Designing a nanobody against a helix-turn-helix protein

The target is a helix-turn-helix protein from Pelotomaculum, possibly just one domain of it.

Target sequence: MRPTALKLARIKAGLRQNEVSSATGIAITTLSRLENRKARPSLMVLQKLSKVLNTPLDQLAQDYPIKEAQ

Starting nanobody, numbered sequentially along the chain: QVQLQESGGGLVQAGGSLRLSCTVSGRIFSNAIMGWFRQAAGKGREFVAAMEWASGNTYHTDSVKGRFTISKDSAKNTMYLQMNSLKPEDTAVYYCAHDGDYYYGGYYVSDANWGQGTQVTVSS

Predicted complex (target, then binder):
């Protein structure tokens, strides 16, 4: 399975999961689940990650699309 | 835990080429991402290139696109960075990096490690 945009952004920033966790207050287990598509981020979580990773929010959100009504 | 050893740095004239190697001691899981970073004197560390270990998909920062090529030899647990058409602004300490997830205790854990770095100096 291809890495999420979130995981790639963290790796490109040269940061470990614990460093992102410390900077954002997001639990390491939550970050791991987000990176592996096991959870969906809130808007607030995306905003924090976008700031810390210097990555556009819409780019980080691409792996967590809104569920269609169909 | 993996251990990383870079080699192949040195002094080269502008327009020249170098090939960096990163040998990984320990197991590289199929979901691992290997990468290269660099840090010039007085500047922050910046991303250069990365590779998804299993698929071989690669990523390069714009400033090295077309000049640098990341590759691997899976049998030797070794990643390479072929650097062509080198410019003085490529002068930096180059670090190899490994980021691998593994399942433990009911969730995934990221194992991120960096090497000690190898100096690349490009004279004009």
């Amino acid at each position: 399975m291809r890495p999420t945009a979130l995981k790639l952004a963290r790796i490109k920033a040269g940061l470990r999961q614990n460093e992102v966790s410390s900077a954002t207050g997001i639990a390491i287990t939550t970050l791991s689940r987000l990176e592996n598509r096991k959870a969906r981020p809130s808007l607030m979580v995306l905003q924090k990650l976008s700031k810390v990773l210097n990555t556009p929010l819409d780019q980080l959100a691409q792996d967590y699309p809104i569920k269609e009504a169909q | 835990q993996v251990q990383l050893q870079e080699s192949g740095g040195g002094l080269v004239q502008a327009g020249g080429s170098l090939r960096l190697s990163c040998t990984v001691s320990g197991r590289i899981f199929s979901n691992a991402i290997m990468g290269w970073f660099r840090q010039a004197a007085g500047k922050g560390r910046e991303f250069v290139a990365a590779m998804e270990w299993a698929s071989g998909n690669t990523y390069h920062t714009d400033s090295v696109k077309g000049r640098f090529t990341i590759s691997k030899d899976s049998a030797k647990n070794t990643m390479y960075l072929q650097m062509n058409s080198l410019k003085p602004e490529d002068t930096a300490v180059y670090y190899c990096a490994h980021d691998g997830d593994y399942y433990y205790g009911g969730y995934y854990v990221s194992d991120a490690n960096w090497g000690q770095g190898t100096q690349v100096t490009v004279s004009s």

All structures and binding effects here come from computation, not experiment.

Trial 1. What happens when the binder's CDR3 takes Gly105 to Asp and Val109 to Thr? Gly105 has no lasting target contact, and Val109 grazes the target's Gln17 and Ser32.

Result: Computed binding goes down sharply, with no reliable pose, so the starting design stays. Both changes add polarity, but the slight original contacts do not explain the loss.

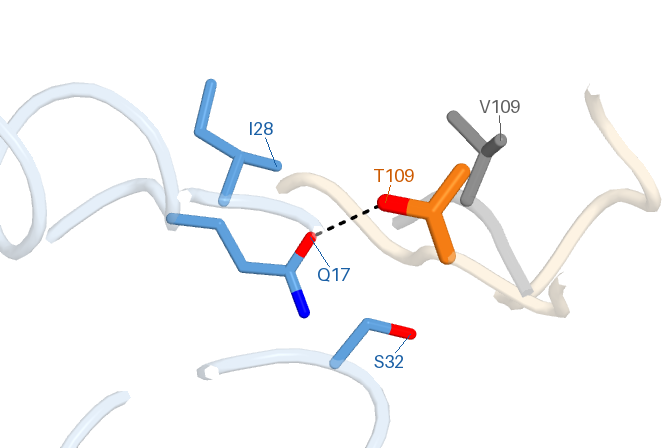
Val109 to Thr near Gln17, Ile28 and Ser32, with the old side chain gray, the new one orange and target residues blue. These views use one predicted model apiece and draw its polar contacts as dashes; some don't hold up in repeat predictions, and the text doesn't count them.

Trial 2. How does the binder fare with Glu52 to Tyr in CDR2, plus Tyr107 to Phe and Ser110 to Asp in CDR3? Glu52 rests on the target's Pro3, Tyr107 rests on its Thr29, and Ser110 lies against its Gln17 with a backbone hydrogen bond.

Result: The set is predicted to weaken binding greatly, leaving no dependable pose. With three contact residues altered together, the cause is unclear.

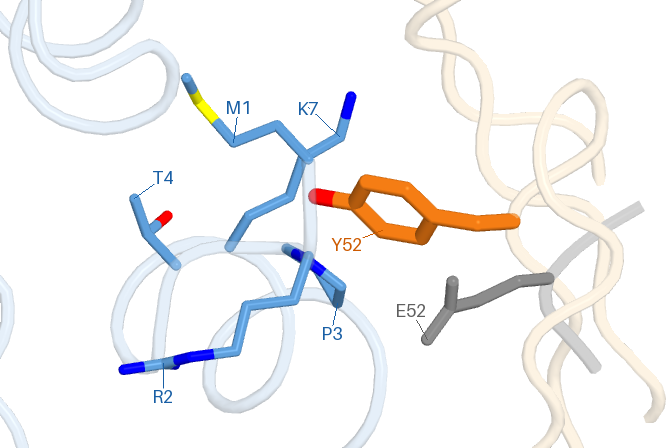
Glu52 to Tyr near the target's Arg2, Pro3 and Lys7.

Trial 3. What follows from Asn31 to Glu in CDR1 and Tyr108 to Gly in CDR3? Asn31 brushes the target's Lys7, and Tyr108 makes a backbone hydrogen bond to its Ser32.

Result: This variant is predicted to bind far more weakly and cannot be placed with confidence. Glycine keeps a backbone but may leave the loop too flexible to hold that bond.

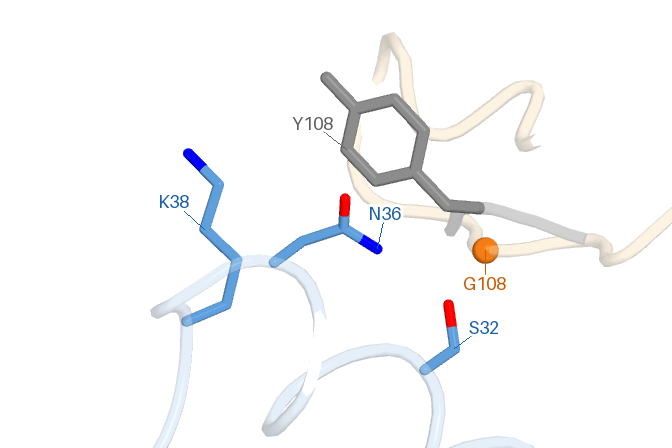
Tyr108 to Gly near the target's Ser32, Asn36 and Lys38.

Trial 4. What do Asp99 to Trp and Val109 to Leu do in CDR3? Asp99 forms a salt bridge with the target's Arg10 and touches its Ile11, while Val109 skims its Gln17 and Ser32.

Result: The pair is predicted to strengthen binding and gives the best design so far. Trp99 gives up the salt bridge and lies on the target's Ile11 and Gly14, while Leu109 adds a light touch on its Ile28. Elsewhere, Tyr107 gains the target's Arg33 and Ile33 loses its Lys7. Covering nonpolar surface may be worth more than an exposed ion pair, though either change could be responsible.

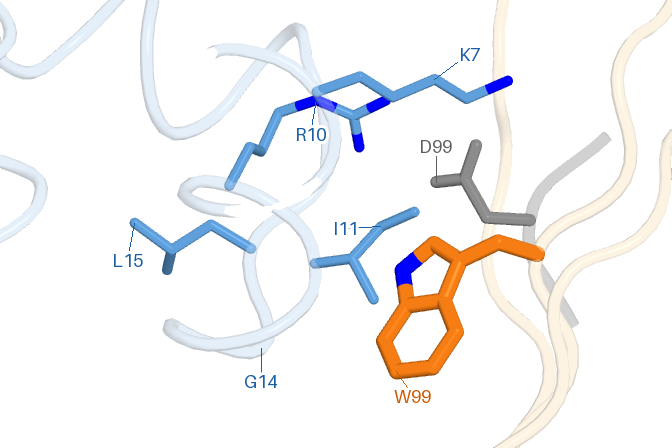
Asp99 to Trp near the target's Arg10, Ile11 and Gly14.

Trial 5. What comes of Ile33 to Lys in CDR1 with Tyr107 to His? Ile33 sits against the target's Pro3 and Ile11. Tyr107 contacts its Thr29, Ser32 and Arg33, hydrogen bonding to the last.

Result: These changes are predicted to destabilize the complex severely, and no trustworthy pose emerges. Lysine probably suits the nonpolar patch poorly, and histidine may not reach tyrosine's partners.

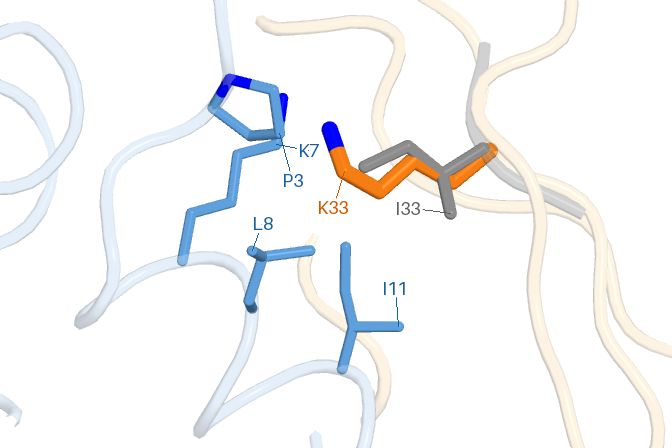
Ile33 to Lys, overlaid on the earlier pose, near the target's Pro3 and Ile11.

Trial 6. How does CDR3 respond to Tyr107 to Arg, Tyr108 to Phe and Ser110 to Phe? The tyrosines engage the target's Thr29, Ser32 and Arg33, and Ser110 now hydrogen bonds to its Arg10 as well as Gln17.

Result: Computed binding drops steeply, and the placement is uncertain. Phenylalanine cannot replace serine's hydroxyl, and Arg107 might be repelled by the target's Arg33.

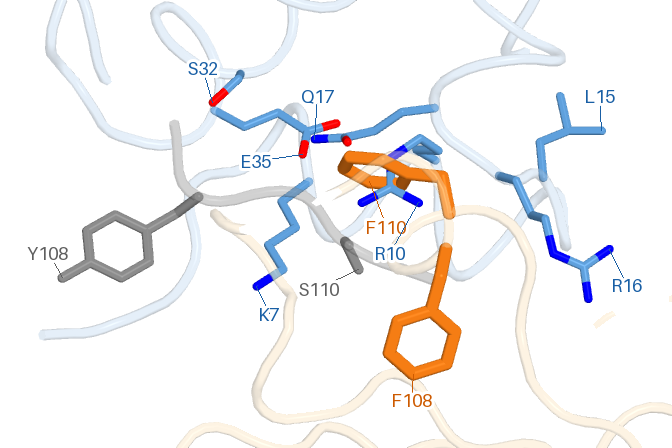
Ser110 to Phe and Tyr108 to Phe, overlaid on the earlier pose, near the target's Arg10, Gln17 and Ser32.

Trial 7. What is the effect of Trp99 to Leu and Asp111 to Glu in CDR3? Trp99 covers the target's Ile11 and Gly14, and Asp111 forms a salt bridge with its Arg16.

Result: The pair is predicted to impair binding badly, with no clear pose. Although hydrophobicity and charge are preserved, leucine lacks a flat ring and the longer glutamate may misalign the bridge.

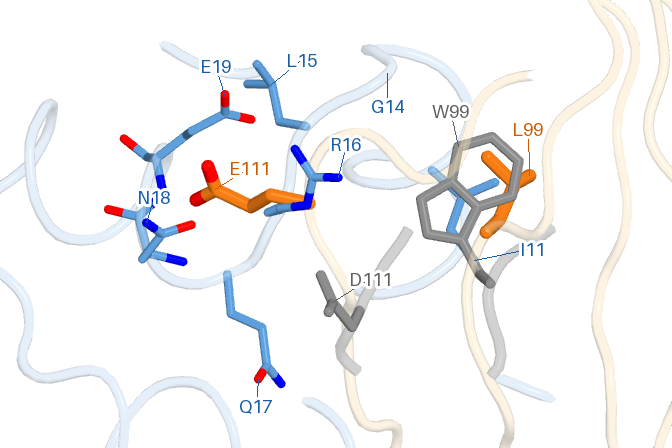
Trp99 to Leu and Asp111 to Glu, overlaid on the earlier pose, near the target's Ile11, Gly14 and Arg16.

Trial 8. Where do Asn57 to Glu in CDR2 and Ser110 to Met lead? Asn57 just reaches the target's Arg2, while Ser110 bonds to its Arg10 and Gln17.

Result: Much weaker binding is predicted, without a credible pose. Glutamate could in principle pair with the target's Arg2, so suspicion falls more on methionine displacing a small hydrogen-bonding residue.

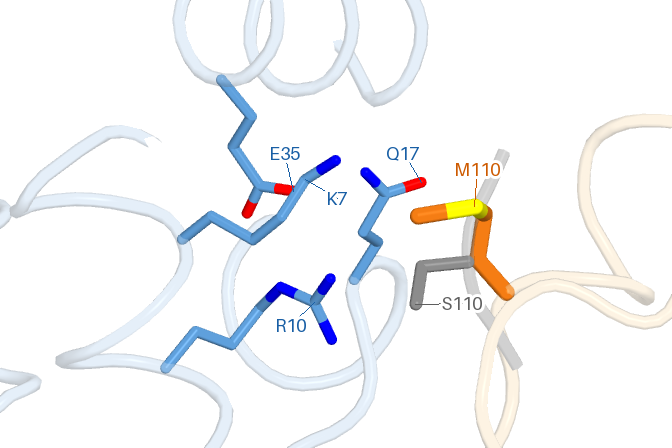
Ser110 to Met near the target's Arg10 and Gln17.

Trial 9. What about Ser110 to Leu with Ala112 to Gln in CDR3? Ser110 holds the target's Arg10 and Gln17, and Ala112 leans on its Arg16 with a backbone hydrogen bond.

Result: Computed binding falls a long way, and no pose is convincing. Losing the serine is again a plausible cause, though glutamine may contribute.

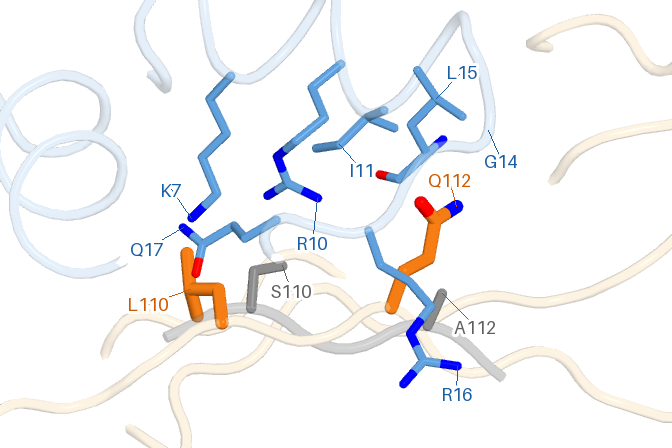
Ala112 to Gln and Ser110 to Leu near the target's Arg10, Arg16 and Gln17.

Trial 10. How do Trp99 to Phe, Tyr104 to Asp and Gly105 to Asp affect binding? Trp99 lies on the target's Ile11 and Gly14, and the other two CDR3 residues have no persistent target contact.

Result: The variant is predicted to bind more tightly, and all three changes are kept. Phe99 retains the same partners, and neither aspartate makes steady contact, so contacts do not explain the gain. The smaller ring may fit better, or negative charge may suit this basic target. Asp105 also appeared in trial 1, which suggests Thr109 was the problem there.

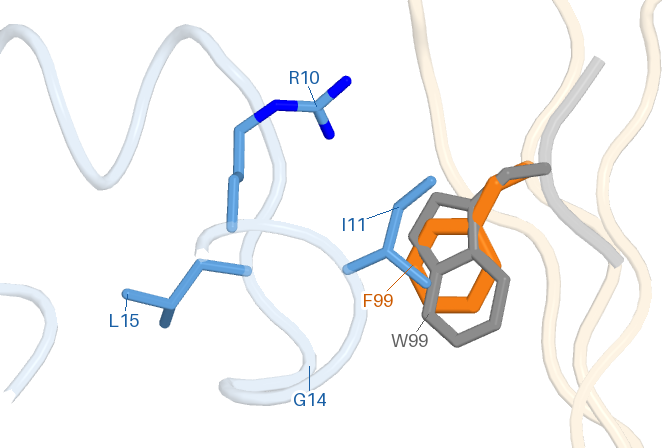
Trp99 to Phe near the target's Ile11 and Gly14.

Trial 11. What happens with Tyr59 to Asp in CDR2, Leu109 to Thr and Ser110 to Asn? Tyr59 hydrogen bonds to the target's Arg2 and rests on its Leu8. Leu109 grazes the target's Gln17, Ile28 and Ser32, and Ser110 bonds to its Arg10 and Gln17.

Result: The set is predicted to destabilize the complex greatly. The binder shifts, and Asp59 forms a salt bridge with the target's Lys12, but Thr109 loses contact and Asn110 only brushes the target's Arg16 and Asn18. Tyr107, Tyr108 and Asp111 lose their holds on the target's Thr29, Ser32 and Arg16. The new bridge apparently cannot make up for a dislodged CDR3.

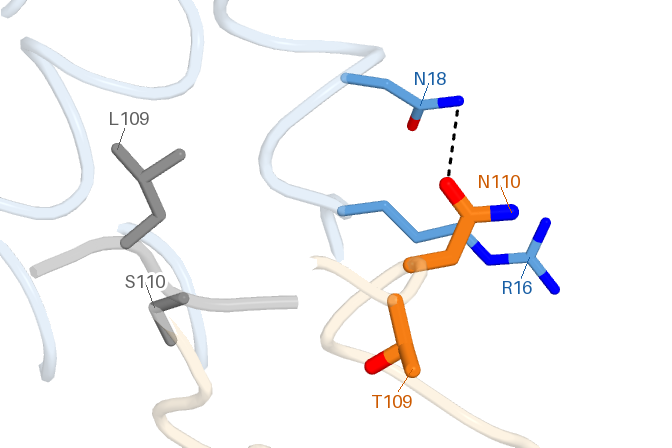
Ser110 to Asn and Leu109 to Thr, with the old binder overlaid on the new pose, near the target's Arg16 and Asn18.

Trial 12. How does CDR2 take Glu52 to Val and Tyr59 to Trp? Glu52 touches the target's Pro3, and Tyr59 contacts its Arg2 and Leu8.

Result: Computed binding goes down heavily. Val52 keeps the target's Pro3, and Trp59 lies on its Pro3 and Leu8 without the Arg2 bond. The pose moves, and despite some new contacts, CDR3 loses its links to the target's Thr29, Ser32 and Arg10. The larger ring may push the binder out of register.

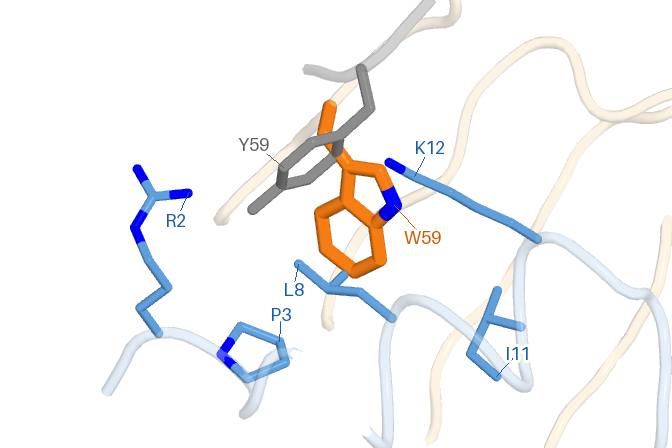
Tyr59 to Trp near the target's Arg2, Pro3 and Leu8.

Trial 13. What do Phe99 to Asp and Leu109 to Ile bring? Phe99 covers the target's Ile11 and Gly14, and Leu109 lightly meets its Gln17, Ile28 and Ser32.

Result: They are predicted to weaken binding drastically, leaving the pose unresolved. Restoring aspartate removes aromatic packing, but the starting design held its pose with Asp99, so isoleucine or the newer acidic residues may also matter.

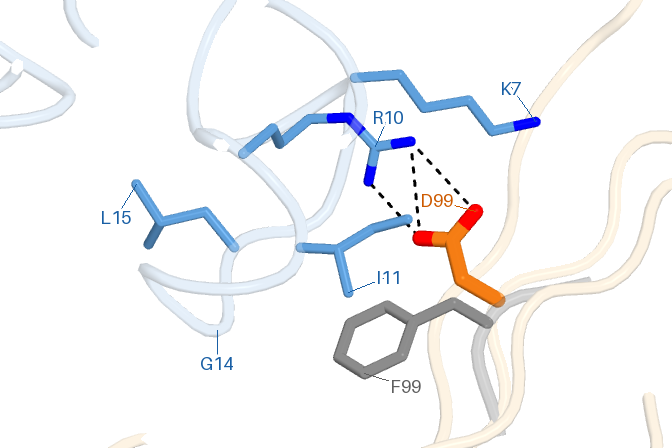
Phe99 to Asp near the target's Arg10, Ile11 and Gly14.

Trial 14. What is the outcome of Ile33 to Val and Tyr108 to His? Ile33 fits against the target's Pro3 and Ile11. Tyr108 has its backbone bond to the target's Ser32 and also touches its Asn36.

Result: The variant is predicted to bind far more weakly, with no reliable placement. Both side chains shrink, perhaps loosening the packing at two separate sites.

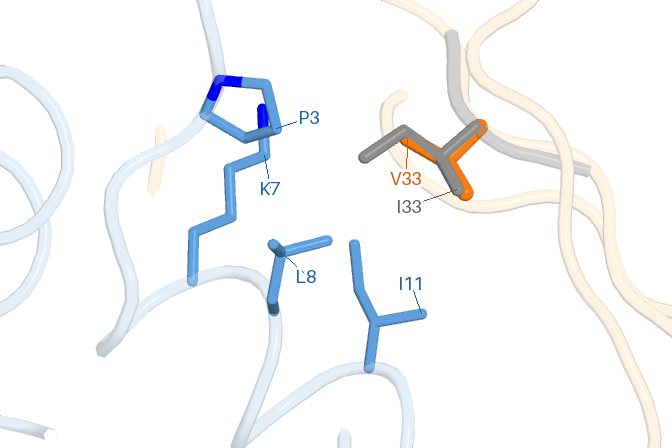
Ile33 to Val, overlaid on the earlier pose, near the target's Pro3 and Ile11.

Trial 15. What follows from Asn57 to Arg and Ala112 to Leu? Asn57 skims the target's Arg2, and Ala112 makes a backbone hydrogen bond to its Arg16.

Result: The pair is predicted to improve binding, giving a new best design so far. Arg57 lies against the target's Arg2 despite their like charges. Leu112 keeps the backbone bond and nestles against the target's Leu15 and Arg16, while Phe99 loses its Gly14 contact. Added packing probably explains the gain, though the two contributions cannot be separated.

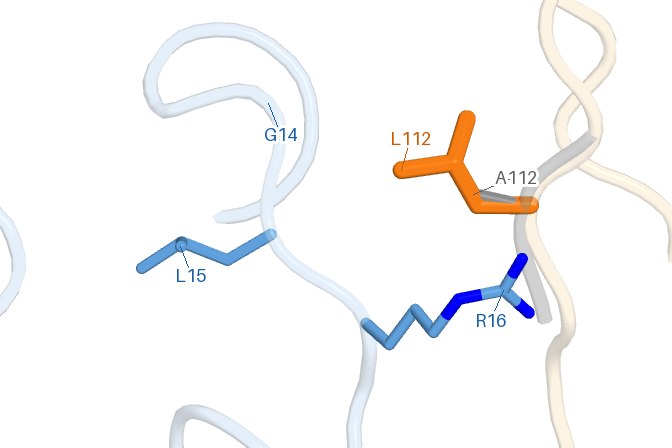
Ala112 to Leu near the target's Gly14, Leu15 and Arg16.

Trial 16. How does the binder fare with Asn31 to Asp, Arg57 to Asn and Leu112 to Gly? Asn31 has no lasting target contact, Arg57 lies on the target's Arg2, and Leu112 engages its Leu15 and Arg16.

Result: Computed binding goes down. Asp31 gains a backbone hydrogen bond to the target's Lys7, but Asn57 and Gly112 make no steady contact. The pose shifts, breaking Asp101's salt bridge to that lysine and CDR3's contacts with the target's Thr29 and Ser32. This fits the idea that the removed side chains help seat the binder.

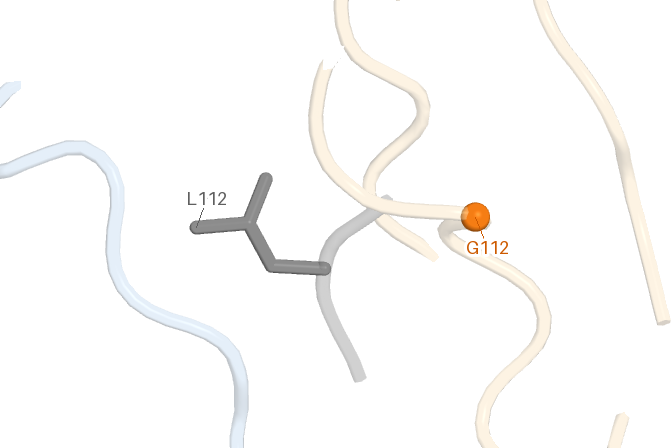
Leu112 to Gly, with the old binder overlaid on the new pose and no target residue close enough to draw.

Trial 17. What do Leu109 to Ile and Leu112 to Trp do? Leu109 brushes the target's Gln17, Ile28 and Ser32. Leu112 rests on its Leu15 and Arg16, with a backbone bond to the latter.

Result: The pair is predicted to impair binding greatly. Ile109 loses contact, and Trp112 spreads over the target's Gly14, Leu15 and Arg16 without the backbone bond. The framework's Trp114 also loses the target's Gly14. Tryptophan may crowd this site, though Ile109 was also part of the loss in trial 13.

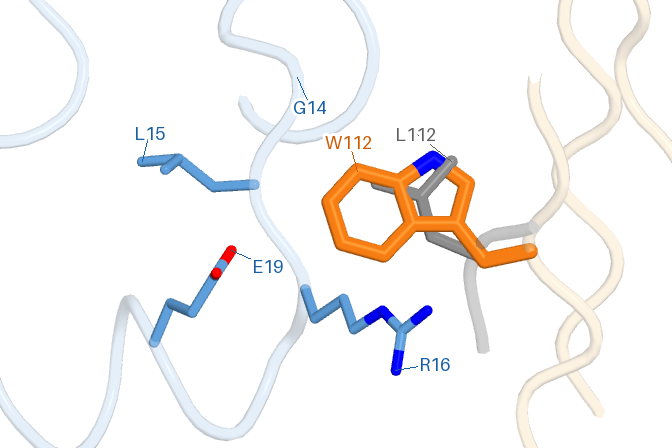
Leu112 to Trp near the target's Gly14, Leu15 and Arg16.

The best design overall comes from trial 15 and is predicted to bind far more tightly than the start, with a confidently modelled interface. It carries Asn57 to Arg, Asp99 to Phe, Tyr104 to Asp, Gly105 to Asp, Val109 to Leu and Ala112 to Leu.

Final sequence: QVQLQESGGGLVQAGGSLRLSCTVSGRIFSNAIMGWFRQAAGKGREFVAAMEWASGRTYHTDSVKGRFTISKDSAKNTMYLQMNSLKPEDTAVYYCAHFGDYYDDGYYLSDLNWGQGTQVTVSS

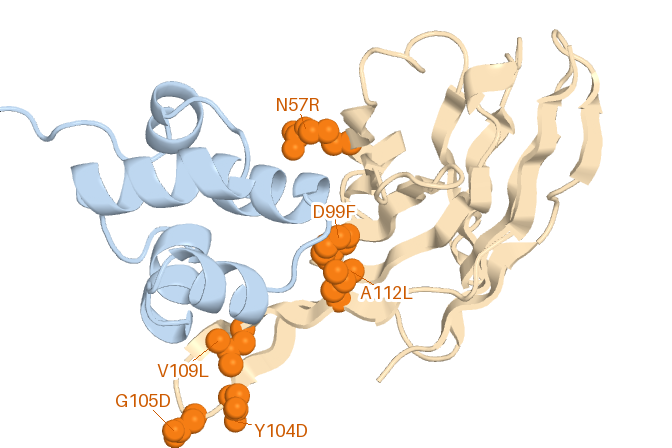
The final complex, with the target pale blue, the binder pale orange and side chains that differ from the start as orange spheres.

Because changes always came in groups, the preferences at single positions are inferences. The predictions favor nonpolar cover for the target's Pro3, Leu8 and Ile11, supplied by Ile33, Tyr59 and an aromatic ring at binder position 99. Framework residues Phe37, Phe47 and Trp114 add packing around the target's Lys12 and Gly14, while Glu52 and Arg57 rest on its Pro3 and Arg2.

In CDR3, they favor Asp101 and Asp111 for salt bridges to the target's Lys7 and Arg16, tyrosines at 107 and 108 beside its Thr29 and Ser32, and a small serine at 110 bonding to its Arg10 and Gln17. Leucine is favored at 109 and at 112, where it packs while preserving the backbone bond to the target's Arg16. Acidic residues are accommodated at 104 and 105, away from direct contact.

The predictions argue against replacing Ile33, Tyr59, Tyr107, Tyr108 or Ser110, against threonine or isoleucine at 109, and against glycine or tryptophan at 112. A new salt bridge or broader packing is not favored when it costs CDR3 its existing hold on the target.